Designing a minibinder for the DUF4352 domain-containing protein of Calditerrivibrio nitroreducens

Target sequence: MKKLVYLAILVFLTGCFSSSFNYKTDKTLKQNFAYSQKAGDMVLYYNIKLTNTDKVLDINIKNVSNMFIKGLSLDITDDSGKLNKYLYIGNIKNLNSKTVSLEVDKNLSKLYIAFKYEIMPEDAFLNPDKSDNGLFEKTEKTILIIK

Starting binder: MEVVGDEGRFRNAVRGDELKVLVVRNRNDPRLYAVVIIDEDDDFLAQFDVRARSFAEVERIVRRALPRYADKLEAAMRARQ

Structure prediction before any mutation:
Amino acid sequence: MKKLVYLAILVFLTGCFSSSFNYKTDKTLKQNFAYSQKAGDMVLYYNIKLTNTDKVLDINIKNVSNMFIKGLSLDITDDSGKLNKYLYIGNIKNLNSKTVSLEVDKNLSKLYIAFKYEIMPEDAFLNPDKSDNGLFEKTEKTILIIK
Amino acid sequence: MEVVGDEGRFRNAVRGDELKVLVVRNRNDPRLYAVVIIDEDDDFLAQFDVRARSFAEVERIVRRALPRYADKLEAAMRARQ
Repeated sequence: MKKLVYLAILVFLTGCFSSSFNYKTDKTLKQNFAYSQKAGDMVLYYNIKLTNTDKVLDINIKNVSNMFIKGLSLDITDDSGKLNKYLYIGNIKNLNSKTVSLEVDKNLSKLYIAFKYEIMPEDAFLNPDKSDNGLFEKTEKTILIIK
Repeated sequence: MEVVGDEGRFRNAVRGDELKVLVVRNRNDPRLYAVVIIDEDDDFLAQFDVRARSFAEVERIVRRALPRYADKLEAAMRARQ
């Protein structure tokens, strides 16, 4: 636990910072995904891989709007109340995506995902002083089936 | 998730840029916090978990750690362009 709070030490001493995410702008999918789920301005494409103890989810979050998504975060829960995961994703330009990986209990069959973000025209993002009227805060919710 | 401190401001002395820190308390484990480092455009730089008795303890831990993380943050910011 203590090693996770010393950011500079993480570079030298350990890779136990397990909540790191690969975020990568991907204009074309480089990985085939077996499942998809729509969530408002986004589509989640995902695969499920079983290990001995867990399900590993690779989730590609694609912005399918013609707008810029700013400051996206995910609040992920389950039915039991034992899973509560906060994942910050950040920004996703229109038609771009970011990929994250998540490990959960192998017996889990559903994830409840709440999304929080701002959405705006790209021009408003690039020129914030000139456009005050394009900004919308949004929340979305979806359920991922991960049987 | 309960947001107990959604922004802290820490200067990067090397660049002079502002970094934002979000602190999000776990609803199911009140001693567990997610700490997120983001840039001035709200894009992701880093996220890690901290166990602490309070937000004040989280803040002290983060403020002590950030200067030591500066080189990694610089590299992450360049890679995103």

Every structure and outcome here comes from a prediction model, and no binding was measured.

1. What do the binder swaps F44L, in a loop, and R68I, in the helix, do to the starting design? Predicted affinity is lower, so the start remains the current lead. F44 rests against target Y23 and Y88 and makes a backbone hydrogen bond to Y23, whereas L44 keeps only Y88 in a shifted pose. Losing the ring may matter, but R68I shares any blame, although position 68 makes no stable contact.

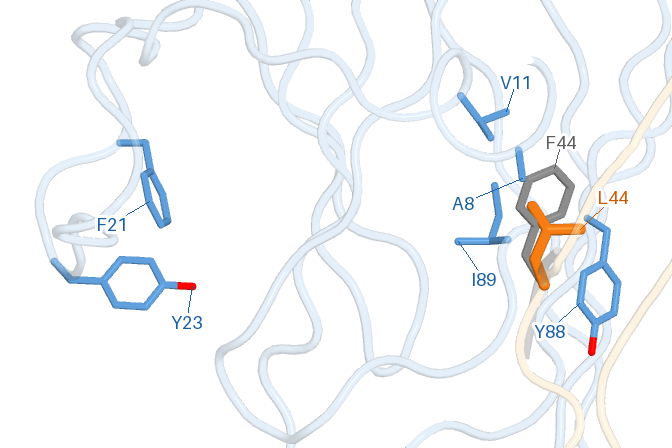
F44L near target F21, Y23 and Y88, with the old side chain gray, the new one orange and target residues blue. Throughout, dashed lines are the polar contacts of just the one model drawn; the text goes by what most predictions agree on, which may be fewer bonds.

2. How does a candidate with N28S, in a loop, and I38K, in strand 4, compare? It has higher predicted affinity and becomes the current lead. Both positions keep their partners: S28 hydrogen-bonds to the backbone of target G81, and K38 lies against target Y88, as lysine's long carbon chain allows. The binder resettles, its L22 leaving Y88 and its D42 moving away from the like charge of target E118. Reduced repulsion may help, but neither swap can be credited alone.

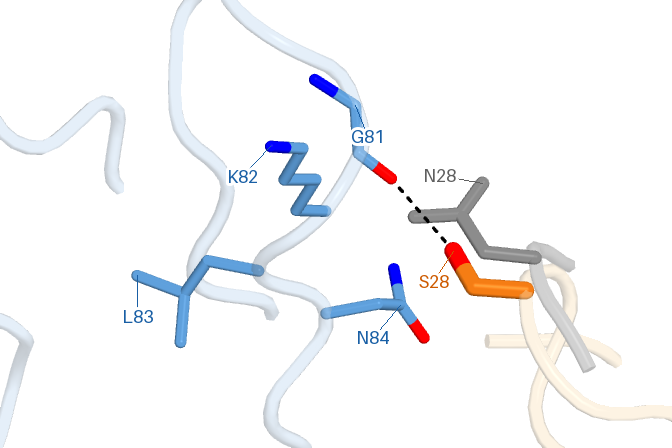
N28S beside target G81, K82, L83 and N84.

3. What follows from the helix swaps Y69K and R80N? Predicted affinity rises, and both are carried forward. K69 grazes target F17, where tyrosine had no lasting contact, while neither residue at 80 holds a partner. The pose moves and binder F44 gains target F21, so the benefit may be indirect.

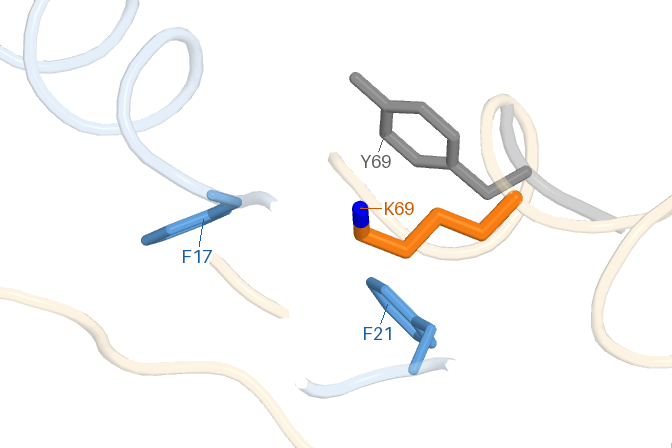
Y69K near target F17 and F21, with the old binder laid onto the new pose.

4. How do R60K and I61D, neighbors in the helix, fare? This candidate has lower predicted affinity than the current lead and is dropped. Position 60 stays clear of the target, and D61 only brushes target L13. Binder S28 gains a hydrogen bond to target N84, but binder L22 loses target Y86. Replacing a hydrophobic residue with a charge could unsettle the helix, though the contacts do not establish this.

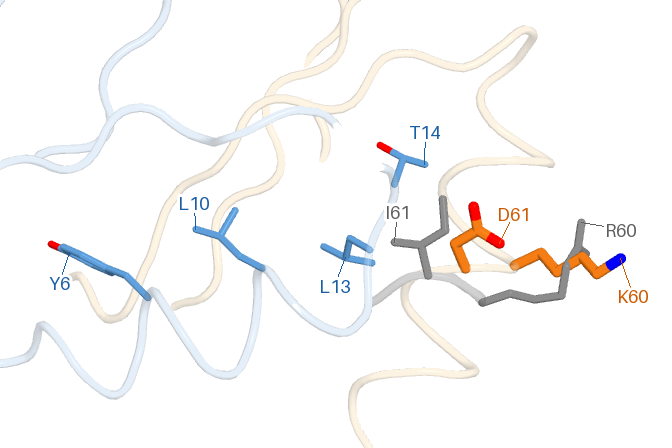
I61D and R60K near target Y6, L10, L13 and T14.

5. What happens with K38Y alone? Predicted affinity is far lower, and the model cannot place the binder with confidence, so lysine stays. Both isoleucine and lysine sit against target Y88 from this strand position. A broad, rigid ring may not fit there, but the uncertain pose cannot confirm a clash.

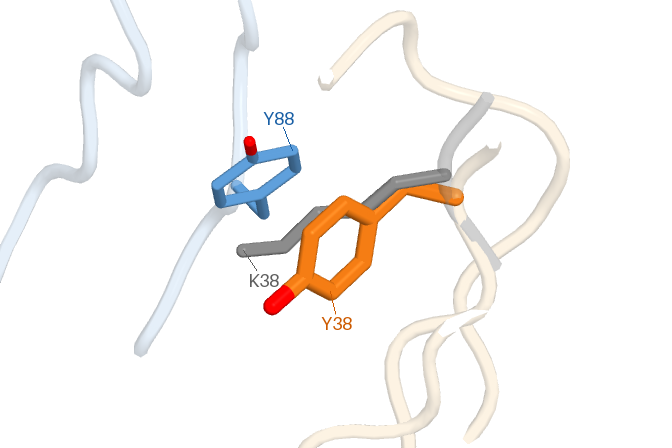
K38Y beside target Y88.

6. Where do F44H and K69Y leave the design? Predicted affinity falls, and the current lead stands. H44 keeps target Y23 and Y88 but loses F21, and Y69 gives up the light touch on target F17. Binder S28 trades target G81 for N84, and target Y86 gains binder Q47 while losing binder L22. Either swap could be responsible.

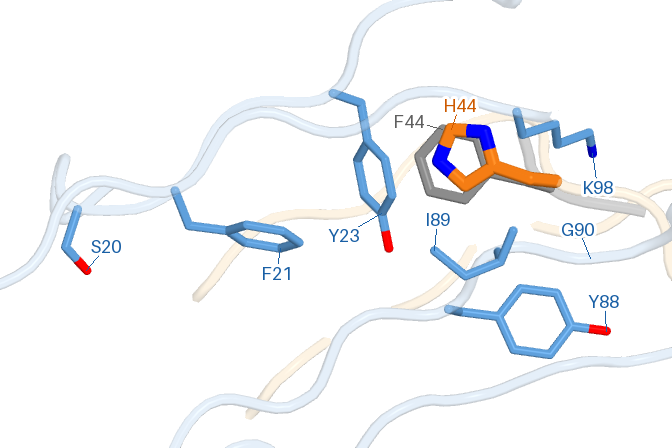
F44H among target F21, Y23, Y88 and nearby residues.

7. What is the effect of S28Q together with Q47I, in strand 5? The result is much lower predicted affinity with no reliable pose, and both swaps are discarded. In the current lead, S28 bonds to the backbone of target G81, while Q47 hydrogen-bonds to target Y23 and the backbone of Y86 and Y88. Isoleucine's side chain cannot form such bonds, a plausible cause, although the longer Q28 may also contribute.

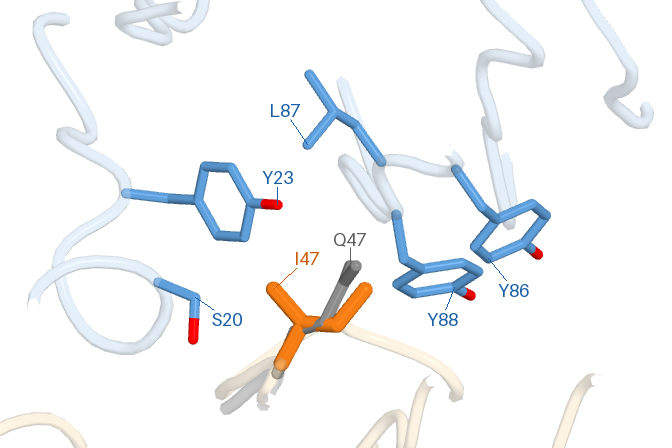
Q47I near target Y23, Y86 and Y88, with the variant laid onto the earlier design's pose.

8. How does F44H do when paired with the helix swap R64E? Predicted affinity is about the same, so the current lead is kept. H44 lies against target F21 and Y88 but loses Y23, binder L22 and V36 leave target Y86, and position 64 has no stable partner. Histidine's flat ring seems a workable substitute, which casts suspicion on K69Y in candidate 6 without proving it responsible.

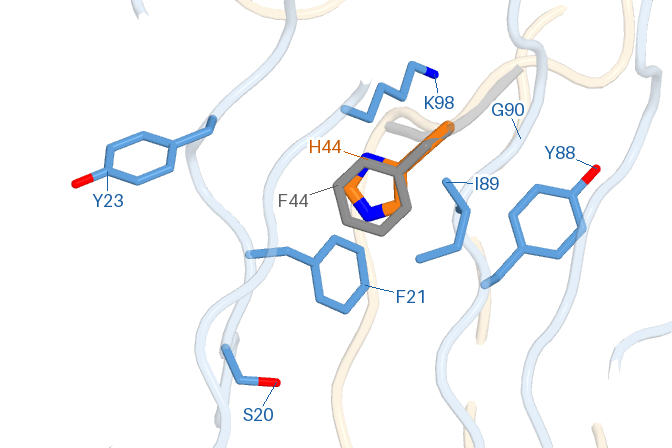
F44H with target F21, Y23, Y88 and their neighbors.

9. What about K38R with R64E? The pair leaves predicted affinity essentially unchanged and is not adopted. R38 rests on target Y88 as lysine does, and E64 makes no lasting contact. Position 38 appears to accept either long, flexible, positive side chain.

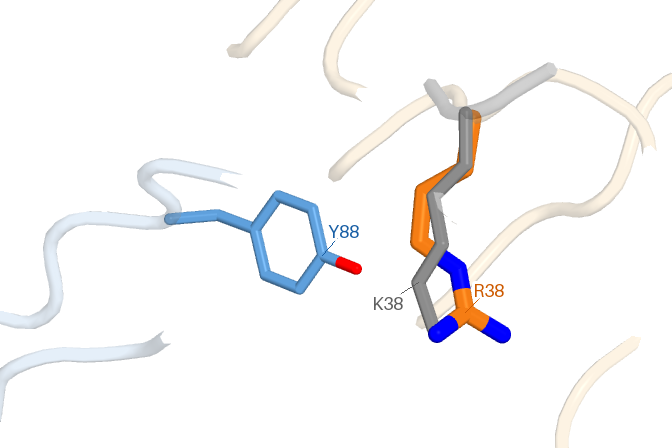
K38R beside target Y88.

10. What does I37V, in strand 4, do on its own? It gives lower predicted affinity, so isoleucine is retained. Neither residue steadily touches the target, yet the pose shifts and binder L22 loses target Y86. The missing methyl group may support the binder's own packing, and with it the strands that face the target.

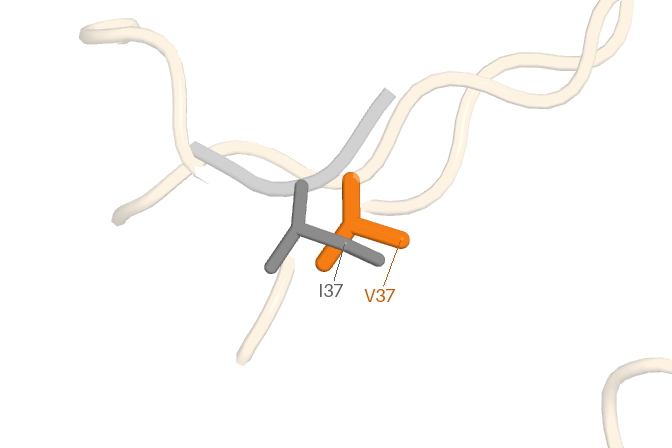
I37V, with no target residue close enough to be drawn.

11. How does a candidate with N26Y, in a loop, and E57M, in the helix, perform? Its predicted affinity roughly matches that of the current lead, which stays. N26 touches target N84 and bonds to its backbone, while the larger Y26 spreads across target N84, K85 and Y86 and bonds to the Y86 backbone instead. Binder S28 also gains N84, but binder M1 loses N84 and K85, and binder L22 loses Y86. M57 has no stable partner. The gains and losses may simply cancel.

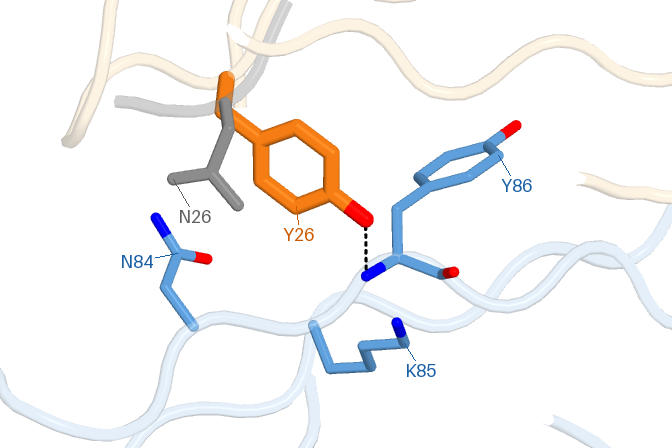
N26Y beside target N84, K85 and Y86.

12. What comes of Q47W and K69V? Predicted affinity is sharply lower, no trustworthy pose emerges, and the candidate is set aside. Bulky tryptophan probably cannot reproduce the hydrogen bonds from Q47 to target Y23, Y86 and Y88. This echoes candidate 7, but again a second swap clouds the cause, here by removing the lysine that grazes target F17.

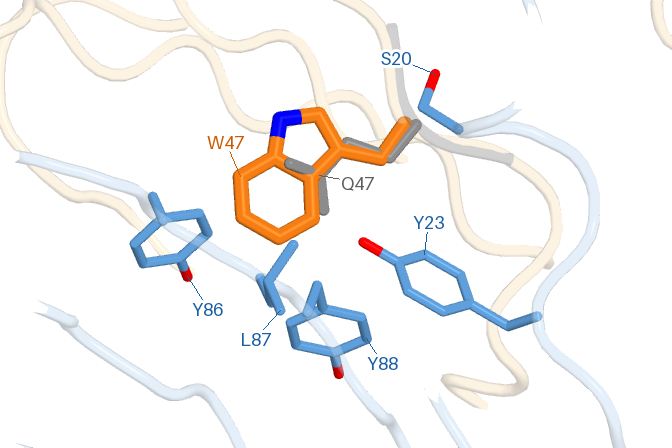
Q47W near target Y23, Y86 and Y88, with the variant laid onto the earlier design's pose.

13. What do D49E, in strand 5, and E57R, in the helix, bring? Predicted affinity holds about level, and neither is kept. Either acid at 49 only skims target K85, so the extra length yields no salt bridge. Position 57 has no stable contact with either charge.

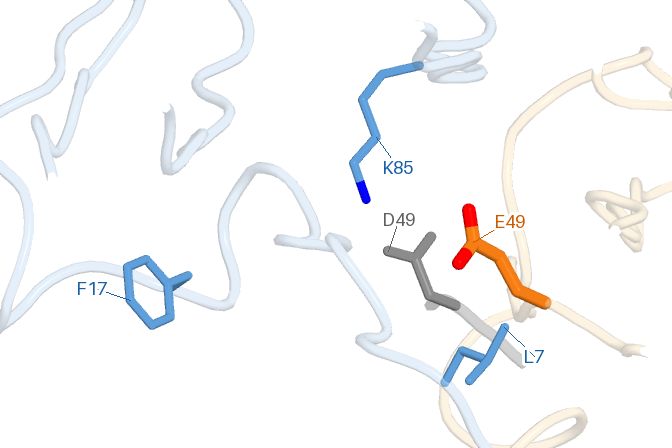
D49E near target L7, F17 and K85.

14. What does R64E do by itself? Predicted affinity is about equal, leaving the current lead in place. The pose shifts, but neither side chain holds the target. This supports reading F44H and K38R, its companions in candidates 8 and 9, as roughly neutral too.

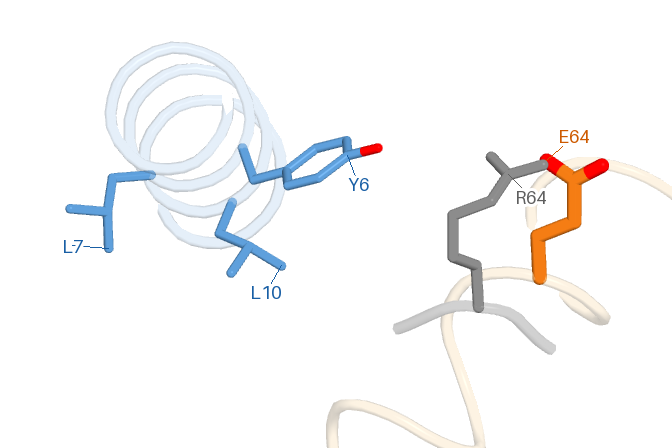
R64E near target Y6, L7 and L10.

15. How does N12Q, in strand 2, turn out? Predicted affinity is higher, and this candidate becomes the current lead. Neither amide makes a lasting target contact. As the pose adjusts, binder R27 settles against target N84, while binder M1 lets go of target D75, N84 and K85. The effect is presumably indirect, and the contacts do not explain it.

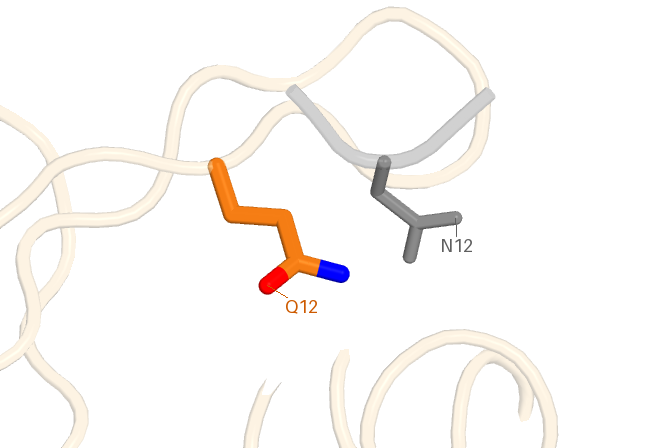
N12Q with the old binder laid onto the new pose and no target residue close enough to be drawn.

16. What results from the adjacent loop swaps N26D and R27A? Predicted affinity is far lower, and both are rejected. N26 and R27 each touch and hydrogen-bond to target N84, and R27 forms a salt bridge with target D75, whereas D26 and A27 barely reach N84. Binder S28 also loses its bond to target G81, and binder L22 and V36 lose target Y86. Removing a positive charge and adding a negative one near D75 probably loosens the loop, though the swaps are not separated.

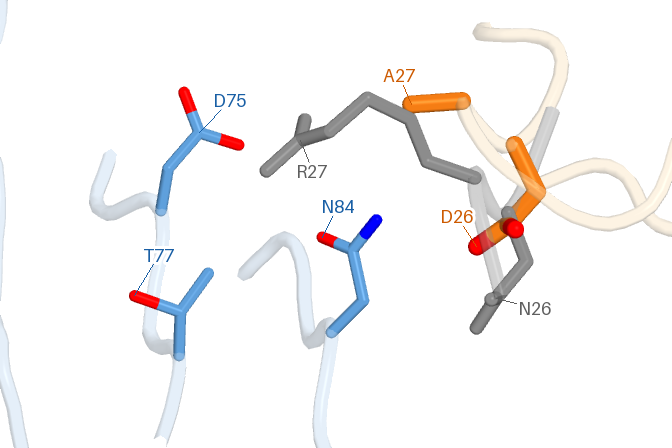
R27A and N26D near target D75, T77 and N84.

The best design overall is candidate 15, which carries N12Q, N28S, I38K, Y69K and R80N. Its modelled interface is confident, and its predicted affinity is far higher than that of the start.

Final binder: MEVVGDEGRFRQAVRGDELKVLVVRNRSDPRLYAVVIKDEDDDFLAQFDVRARSFAEVERIVRRALPRKADKLEAAMRANQ

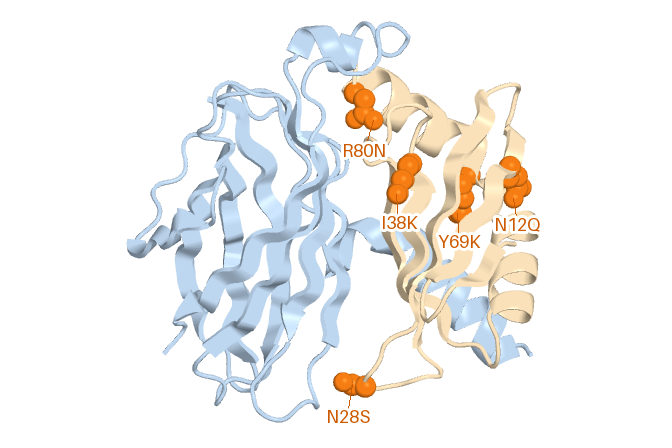
The final complex, with the target pale blue, the binder pale orange and side chains that differ from the start as orange spheres.

The predictions favor a binder that covers target Y86 and Y88. Hydrophobic binder residues L22, V24, A34 and V36 meet Y86, while V36 and a flexible K38 or R38 meet Y88. Glutamine at binder 47 bonds to the backbone of both tyrosines, and a ring at 44, phenylalanine or histidine, suits the aromatic patch around target Y23 and Y88.

Polar loops hold the flanks. Binder N26, R27 and S28 engage target N84, D75 and G81, with tyrosine tolerated at 26. Binder D42 and D43 pair with target K70 and K98, and binder D41 contacts target N91 and F125, although these aspartates are never varied. Away from the main interface, the predictions favor Q12 and I37 in the binder and appear indifferent to charge at 57 and 64. They argue against tyrosine at 38 and, on the evidence of paired swaps, against hydrophobic replacements for Q47, aspartate at 61, and stripping the loop of N26 and R27.